The target is the CARD domain of human NACHT, LRR and PYD domains-containing protein 1.

Target sequence: DAPQLLHFVDQYREQLIARVTSVEVVLDKLHGQVLSQEQYERVLAENTRPSQMRKLFSLSQSWDRKCKDGLYQALKETHPHLIMELWEKG

Starting nanobody, numbered sequentially along the chain: EVQLVESGGGLVQPGGSLTLSCAASGSSIRGYNMAWYRQAPGKKRELVAGIRPFGLTVYMDSVKGRFTISRDNAKNSVYLQMNSLRAEDTAVYYCAAYGRRRGRYIKYWGQGTLVTVSS

Here is the predicted structure of the unmutated complex.
């Protein structure tokens, strides 16, 4: 029996919502490849960083693995210590 | 249950290379996150590199660009290619397999393999 396969960003959704601080930089890396201009603007329109992250995750419900990999890479580039810490939690 | 056996450790000069291997048995590693940790004497065990089932990786800052983690699910094995080795890379290296199954955290460790970088 193999463990359940949940994408990294889905596994740590709550931690990412609470702890990602440089949201605009993450969104900039997703713009044009993962997010349309309209989606980018909708996320930025949220009033707080956690709300921006929650909106991003609501859009991500329809993403395939490639798009979620893109979010992971953006997070690894912008918040490397957070990503390393989450890996250690397992 | 997964059993993990590391190999490939040894003595190497600074600037040299080693390949560590981690052979798994008991169950397939296909669905597990795999990682290499290391522990130097008197230090805490630290994550060196990790690889998820579909290839997402992470590396600690000091090894980025020098070490490469890879997995071969068909051989039920994980590798760490270590290039441009430095004295500070000296440690016991441990392979780990981990993930969540029905909400339960599962983690397995190997016995470790010693890497000594010394002139």
């Amino acid at each position: 029996d193999a463990p359940q396969l949940l994408h990294f960003v889905d596994q740590y959704r709550e931690q990412l919502i609470a702890r990602v601080t440089s949201v605009e930089v993450v969104l900039d890396k997703l713009h044009g490849q993962v997010l349309s201009q309209e989606q980018y603007e909708r996320v930025l329109a949220e009033n707080t960083r956690p709300s921006q992250m929650r909106k991003l995750f609501s859009l991500s419900q329809s993403w395939d693995r490639k798009c979620k990999d893109g979010l992971y890479q953006a997070l690894k580039e912008t918040h490397p210590h957070l990503i390393m810490e989450l890996w250690e939690k397992g | 249950e997964v059993q993990l056996v590391e190999s490939g450790g040894g003595l190497v000069q600074p600037g040299g290379s080693l390949t560590l291997s981690c052979a798994a048995s008991g169950s397939s590693i296909r669905g597990y996150n795999m990682a290499w940790y290391r522990q130097a004497p008197g230090k805490k065990r630290e994550l060196v590199a990790g690889i998820r089932p579909f290839g997402l990786t992470v590396y600690m800052d000091s090894v980025k660009g020098r070490f490469t983690i890879s997995r071969d699910n068909a051989k039920n094995s994980v590798y760490l290619q270590m290039n441009s080795l430095r004295a500070e890379d000296t440690a016991v290296y441990y392979c780990a397999a981990y993930g969540r199954r029905r909400g339960r955290y599962i983690k397995y460790w190997g016995q470790g393999t010693l890497v000594t970088v010394s002139s």

Every structure and binding effect described here is a computed prediction, not a measurement.

Binder Y105, in CDR3, rests against target G90. What does Y105R do?

Prediction: The mutant is a better predicted binder and becomes the working design. R105 hydrogen-bonds to the backbone of target K89, suggesting that a long, flexible donor suits this end of the target.

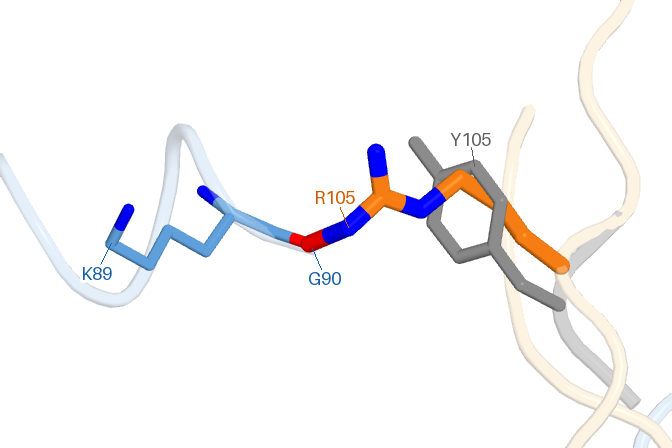
Y105R beside target K89 and G90, with the old side chain gray, the new one orange and target residues blue. In every panel, a dashed line is a polar contact in that particular model; the description keeps to bonds found in a majority of the models.

Binder Y32 in CDR1 touches target P3, while V58 in CDR2 lies against target M84 and W87. How does Y32K with V58I fare?

Prediction: The pair is predicted to be neutral and is not kept. I58 additionally reaches target I83, but K32 has no steady contact and two CDR3 hydrogen bonds disappear. Gains and losses may cancel.

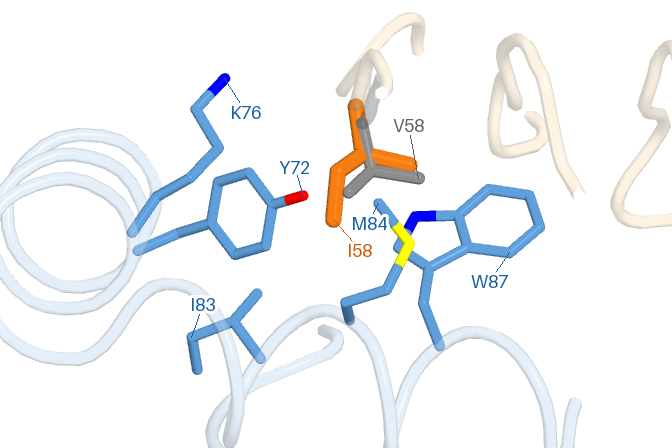
V58I with target I83, M84 and W87.

Binder G31 only grazes target P3 and L5. Binder R52 lies against target F8 and W87 and hydrogen-bonds to Q11 and the L6 backbone. What follows from G31Y with R52N?

Prediction: Together they are predicted to stabilize the complex, and both are carried forward. Y31 packs against target A2 and L5, and N52 retains only target W87. Binder F54 gains target L6 and H7, plus a backbone hydrogen bond to R65, so a smaller residue 52 may let CDR2 settle closer.

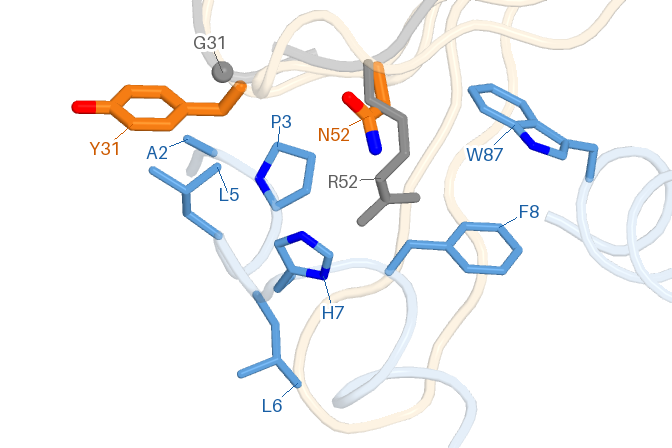
R52N and G31Y with target A2, L5, F8 and W87.

Binder Y31 now touches target A2 and L5, while Y98 in CDR3 meets target G90 and hydrogen-bonds to the W87 backbone. What happens with Y31D and Y98I?

Prediction: This mutant is a poorer predicted binder and is set aside. D31 keeps only target L5, I98 makes no steady contact, and binder R100 loses its backbone bond to target Q4. Either mutation could be responsible.

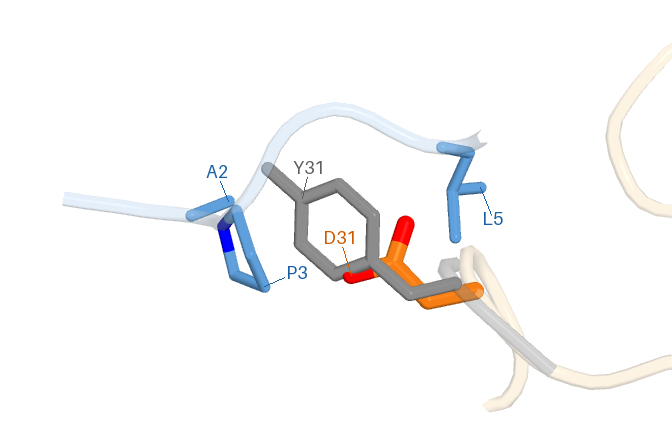
Y31D with target A2, P3 and L5.

What if the same two tyrosines, with the same contacts, are cut back by Y31G and Y98A?

Prediction: The combination is predicted to be deleterious, so both tyrosines stay. G31 and A98 hardly reach the target, and binder R105 loses its bond to target K89. Y98 may help position CDR3 in this design, though the pair does not isolate it.

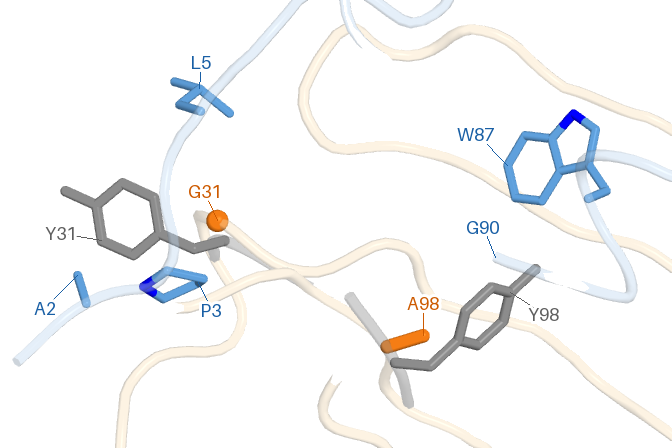
Y31G and Y98A with target A2, P3, L5, W87 and G90.

Binder R100 shares a backbone-to-backbone hydrogen bond with target Q4. Does changing its side chain through R100T matter?

Prediction: R100T is predicted to be severely damaging and is dropped. T100 only brushes target P3, Q4 and Q11, and the bonds from binder Y98 and R105 to target W87 and K89 are lost. A β-branched residue may reshape the loop, which would let a side chain disturb a backbone contact.

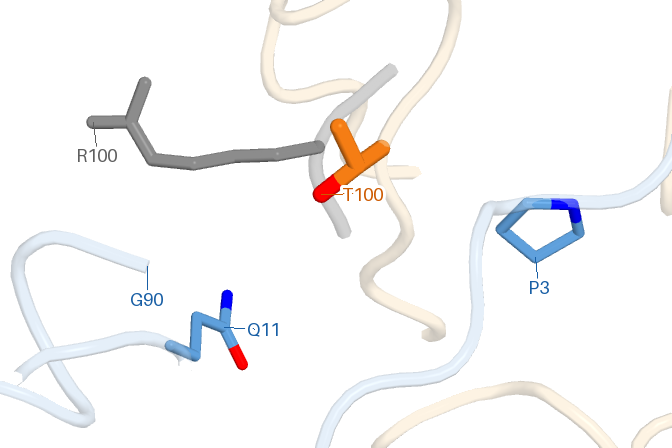
R100T with target P3, Q11 and G90.

Binder N33 and G55 make only glancing contact with target W87 and R65, respectively. What comes of N33D with G55L?

Prediction: The pair is predicted to be beneficial and enters the working design. D33 packs against target W87, while L55 still scarcely meets R65. Binder R105 gains hydrogen bonds to target Y12 and the L86 and W87 backbones, so the benefit may be partly indirect, although binder R100 releases target Q4.

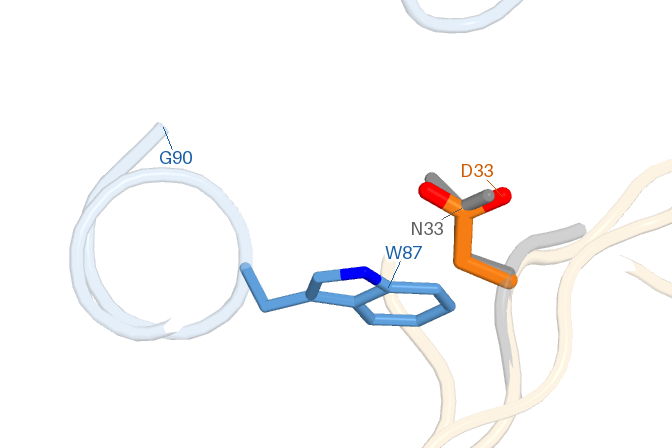
N33D with target W87 and G90.

Binder N52 touches target W87, and binder V58 covers target M84 and W87. How does the complex respond to N52M with V58G?

Prediction: These mutations are predicted to destabilize it greatly, and neither is kept. M52 reaches target F8, Y72 and W87, but G58 makes little contact and binder F54 loses its bond to target R65. Lost valine packing, crowding by methionine, or both could be the cause.

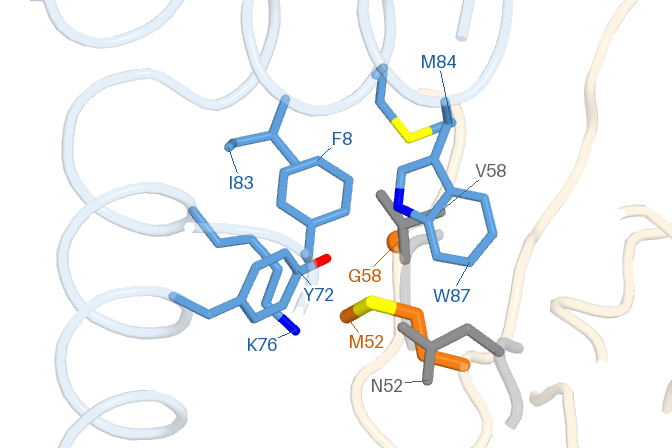
V58G and N52M with target F8, Y72, M84 and W87.

Binder F54 sits among target L5, L6, H7 and R65, with its backbone bonded to R65. What if F54Y is combined with V58F, at the site facing target M84 and W87?

Prediction: The result is a much poorer predicted binder, and the working design stands. Both new residues keep their predecessors' partners, although binder L47 loses target M84. The contacts do not readily explain so large a drop.

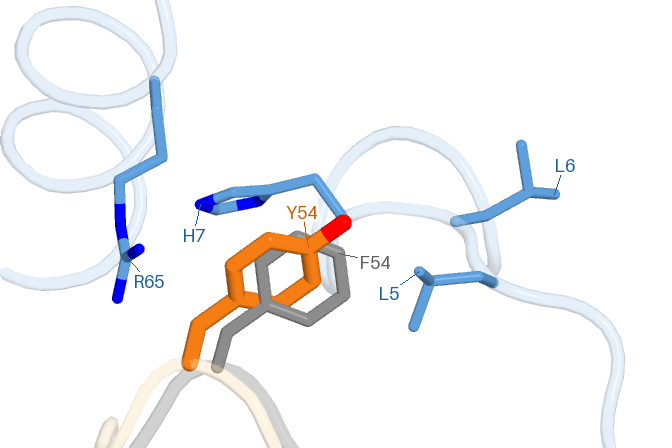
F54Y with target L5, L6, H7 and R65.

Binder L56, in CDR2, leans on D69 and Y72 of a target helix. What is the effect of L56T?

Prediction: It is predicted to be strongly deleterious and is discarded. The nanobody can no longer be placed reliably on the target, so no new contacts can be read. Threonine may be too short and polar to replace leucine here.

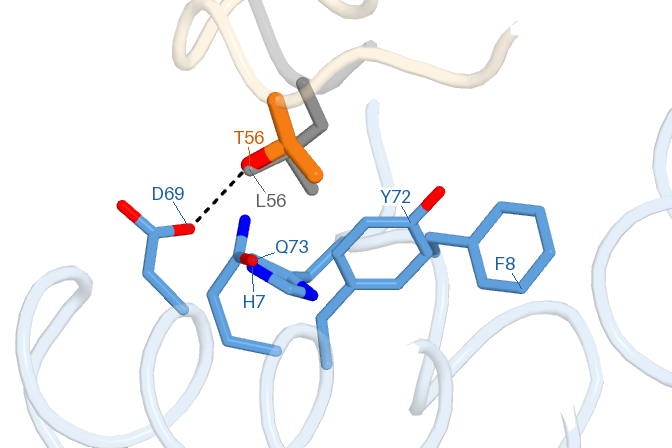
L56T with target H7, F8, D69, Y72 and Q73.

Binder F54 touches the positively charged target R65 as well as L5, L6 and H7. How does F54D fare?

Prediction: This is a far poorer predicted binder, so F54 remains. D54 forms a salt bridge with target R65 but lies near the negative D69 and abandons L5, L6 and H7. The ion pair apparently cannot repay the repulsion and lost packing.

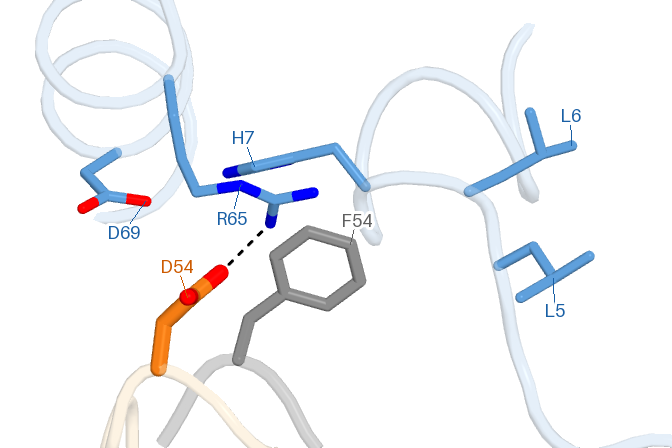
F54D with target L5, L6, H7, R65 and D69.

Binder Y31 currently covers target A2, P3 and L5, and binder F54 covers target L5 to H7 and R65. What does Y31G with F54Y do?

Prediction: The pair is predicted to be very damaging and is not adopted. G31 only skims target L5. Y54 keeps target R65 but trades its packing on L5 to H7 for a hydrogen bond to the L5 backbone, perhaps because the hydroxyl displaces the ring.

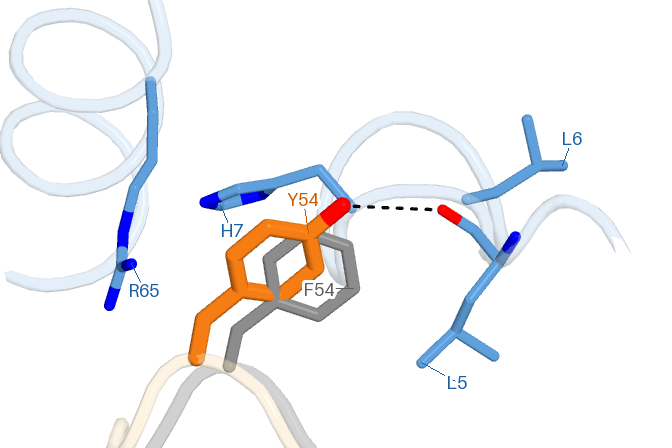
F54Y with target L5, L6, H7 and R65.

The backbone of binder T57 hydrogen-bonds to target Y72 and K76, while binder R105 bonds to target Y12, L86 and W87. What about T57Y with R105G?

Prediction: The mutant is probably a poorer predicted binder and is left behind. Y57 preserves the backbone bonds, whereas G105 has no lasting contact. Losing the arginine is the likelier cost, perhaps cushioned as binder R104 takes up target Y12.

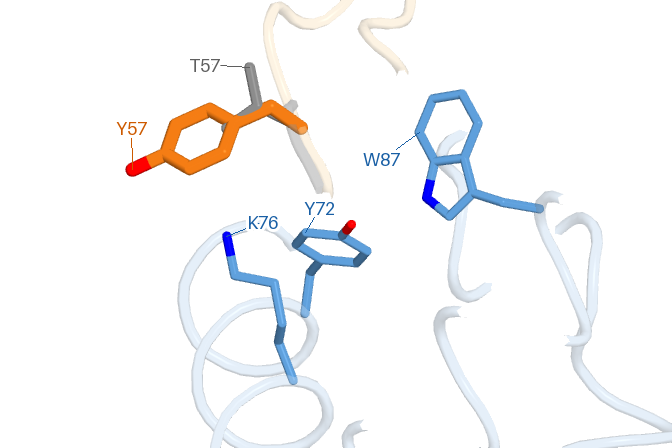
T57Y with target Y72, K76 and W87.

What does Y31G do alone, removing the ring that lies on target A2, P3 and L5?

Prediction: It is predicted to be neutral, and the working design keeps Y31. G31 barely reaches target L5, so the ring's packing seems dispensable. This points to F54Y as the source of the large loss when the two were combined.

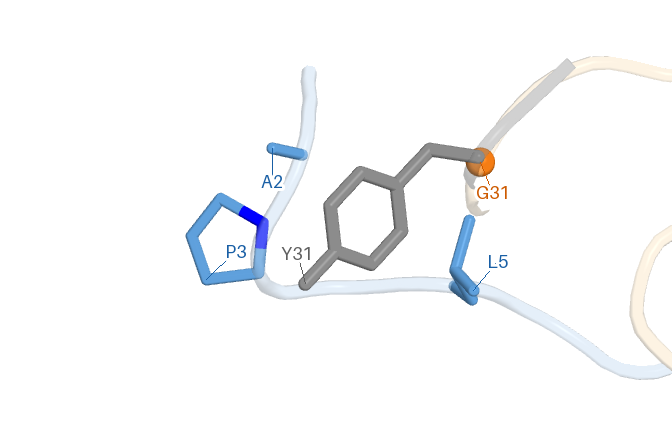
Y31G with target A2, P3 and L5.

Binder G99, in CDR3, has no steady contact with the target. Does G99I make a difference?

Prediction: The mutation is predicted to be advantageous and is carried forward. I99 merely grazes target P3, but binder R100 now lies against target Q11 and hydrogen-bonds to Y12 and the G90 backbone. Binder D33 and Y98 loosen their hold on target W87. Replacing glycine may restrict the loop to a shape that presents R100 well.

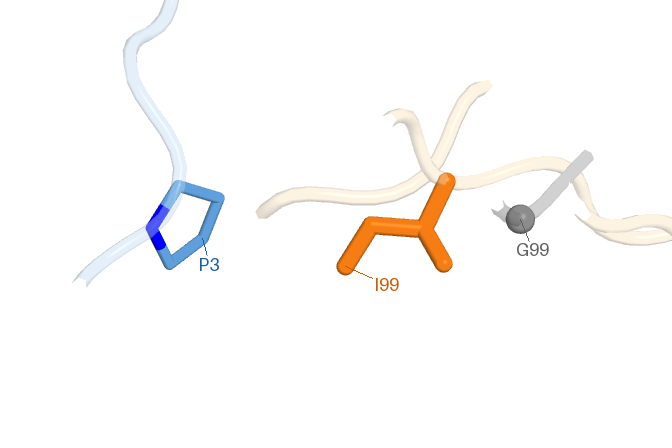
G99I with target P3.

Binder L56 still rests on target D69 and Y72. What happens when L56W enlarges it?

Prediction: Tryptophan is predicted to destabilize the complex severely, so leucine stays. No dependable binding arrangement emerges. Taken with L56T, this suggests a site that needs a nonpolar side chain of about leucine's size.

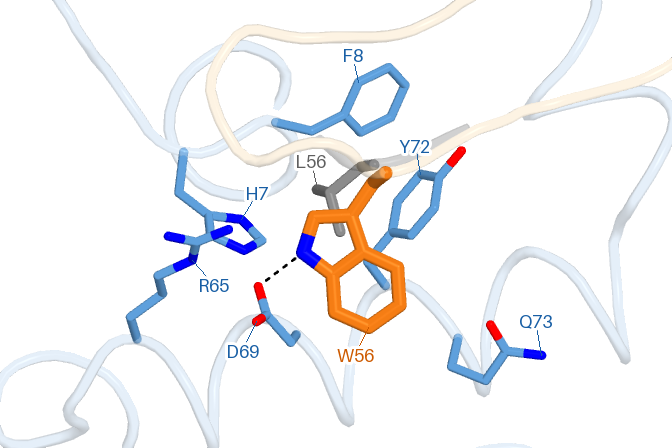
L56W with target R65, D69, Y72 and Q73.

Binder R30 has no steady target partner, and binder Y98 now only brushes target W87. How does R30S with Y98Q fare?

Prediction: The pair is predicted to be tolerated, with no clear gain, and is not kept. S30 lightly touches target L5, and Q98 target Y12 and W87. Y98 may matter less now that its hydrogen bond is already gone.

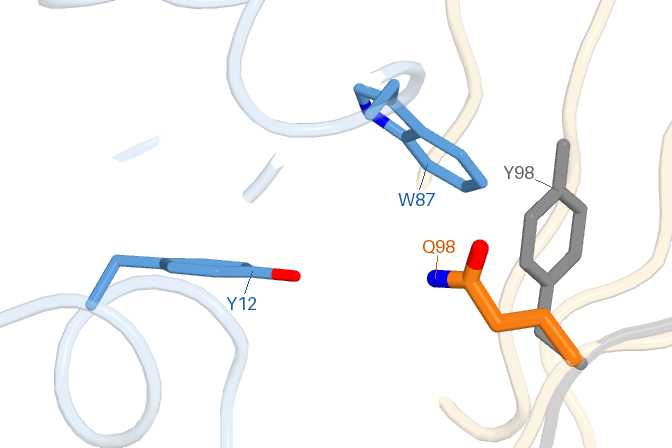
Y98Q with target Y12 and W87.

Binder Y31 lies on target P3 and L5, and binder F54 on target L5, L6, H7 and R65. What follows from Y31F with F54L?

Prediction: Predicted binding is about the same, and the working design is unchanged. F31 covers target A2, P3 and L5, while L54 keeps L5, H7 and the backbone bond to R65. Both seem to preserve enough nonpolar contact.

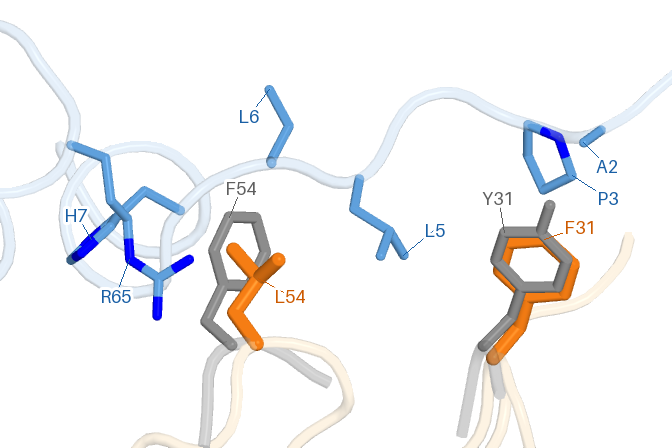
F54L and Y31F with target A2, P3, L5, H7 and R65.

And what does F54L do by itself, in that site formed by target L5 to H7 and R65?

Prediction: It is predicted to be neutral, and F54 is retained. L54 again holds target L5 and H7 and bonds to R65 through its backbone. Nonpolar character appears to count for more here than aromaticity.

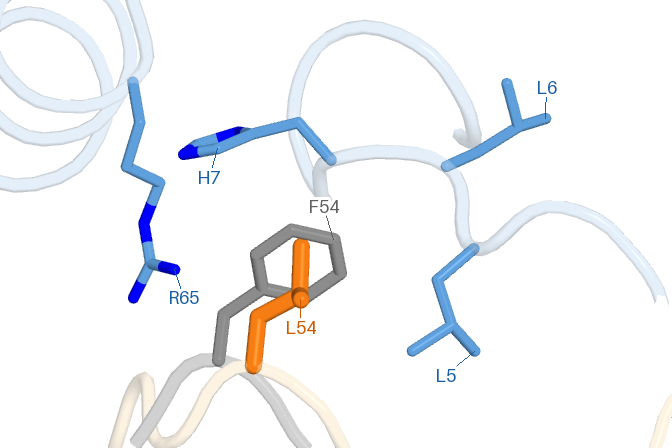
F54L with target L5, L6, H7 and R65.

The best design overall carries G31Y, N33D, R52N, G55L, G99I and Y105R. It is a far better predicted binder than the start, with a confidently modelled interface.

Final sequence: EVQLVESGGGLVQPGGSLTLSCAASGSSIRYYDMAWYRQAPGKKRELVAGINPFLLTVYMDSVKGRFTISRDNAKNSVYLQMNSLRAEDTAVYYCAAYIRRRGRRIKYWGQGTLVTVSS

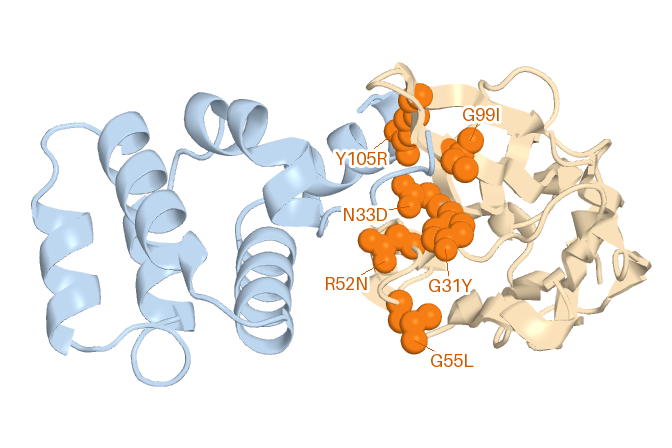
The whole final complex, with the target pale blue, the binder pale orange and side chains that differ from the start as orange spheres.

Against this target, the predictions favor a closely fitted, nonpolar CDR2. Binder position 54 takes phenylalanine or leucine against target L5 and H7, and position 56 takes leucine against target D69 and Y72. The backbone of binder residue 57 bonds to target Y72 and K76, while binder V58 and framework L47 cover target M84 and W87. Binder N52, D33 and L55 belong to favorable pairs, but their separate contributions are unknown.

In CDR3, the predictions favor arginines at 100 and 105, which offer hydrogen bonds to target Y12 and the backbone near the target's C-terminus, with isoleucine rather than glycine at 99. Binder position 31 is comparatively forgiving, as are 30 and 98 once I99 is present.

The changes to avoid are aspartate or tyrosine at binder position 54, threonine or tryptophan at 56, threonine at 100, and N52M combined with V58G. A new salt bridge or hydrogen bond at position 54 is not predicted to make up for lost nonpolar packing.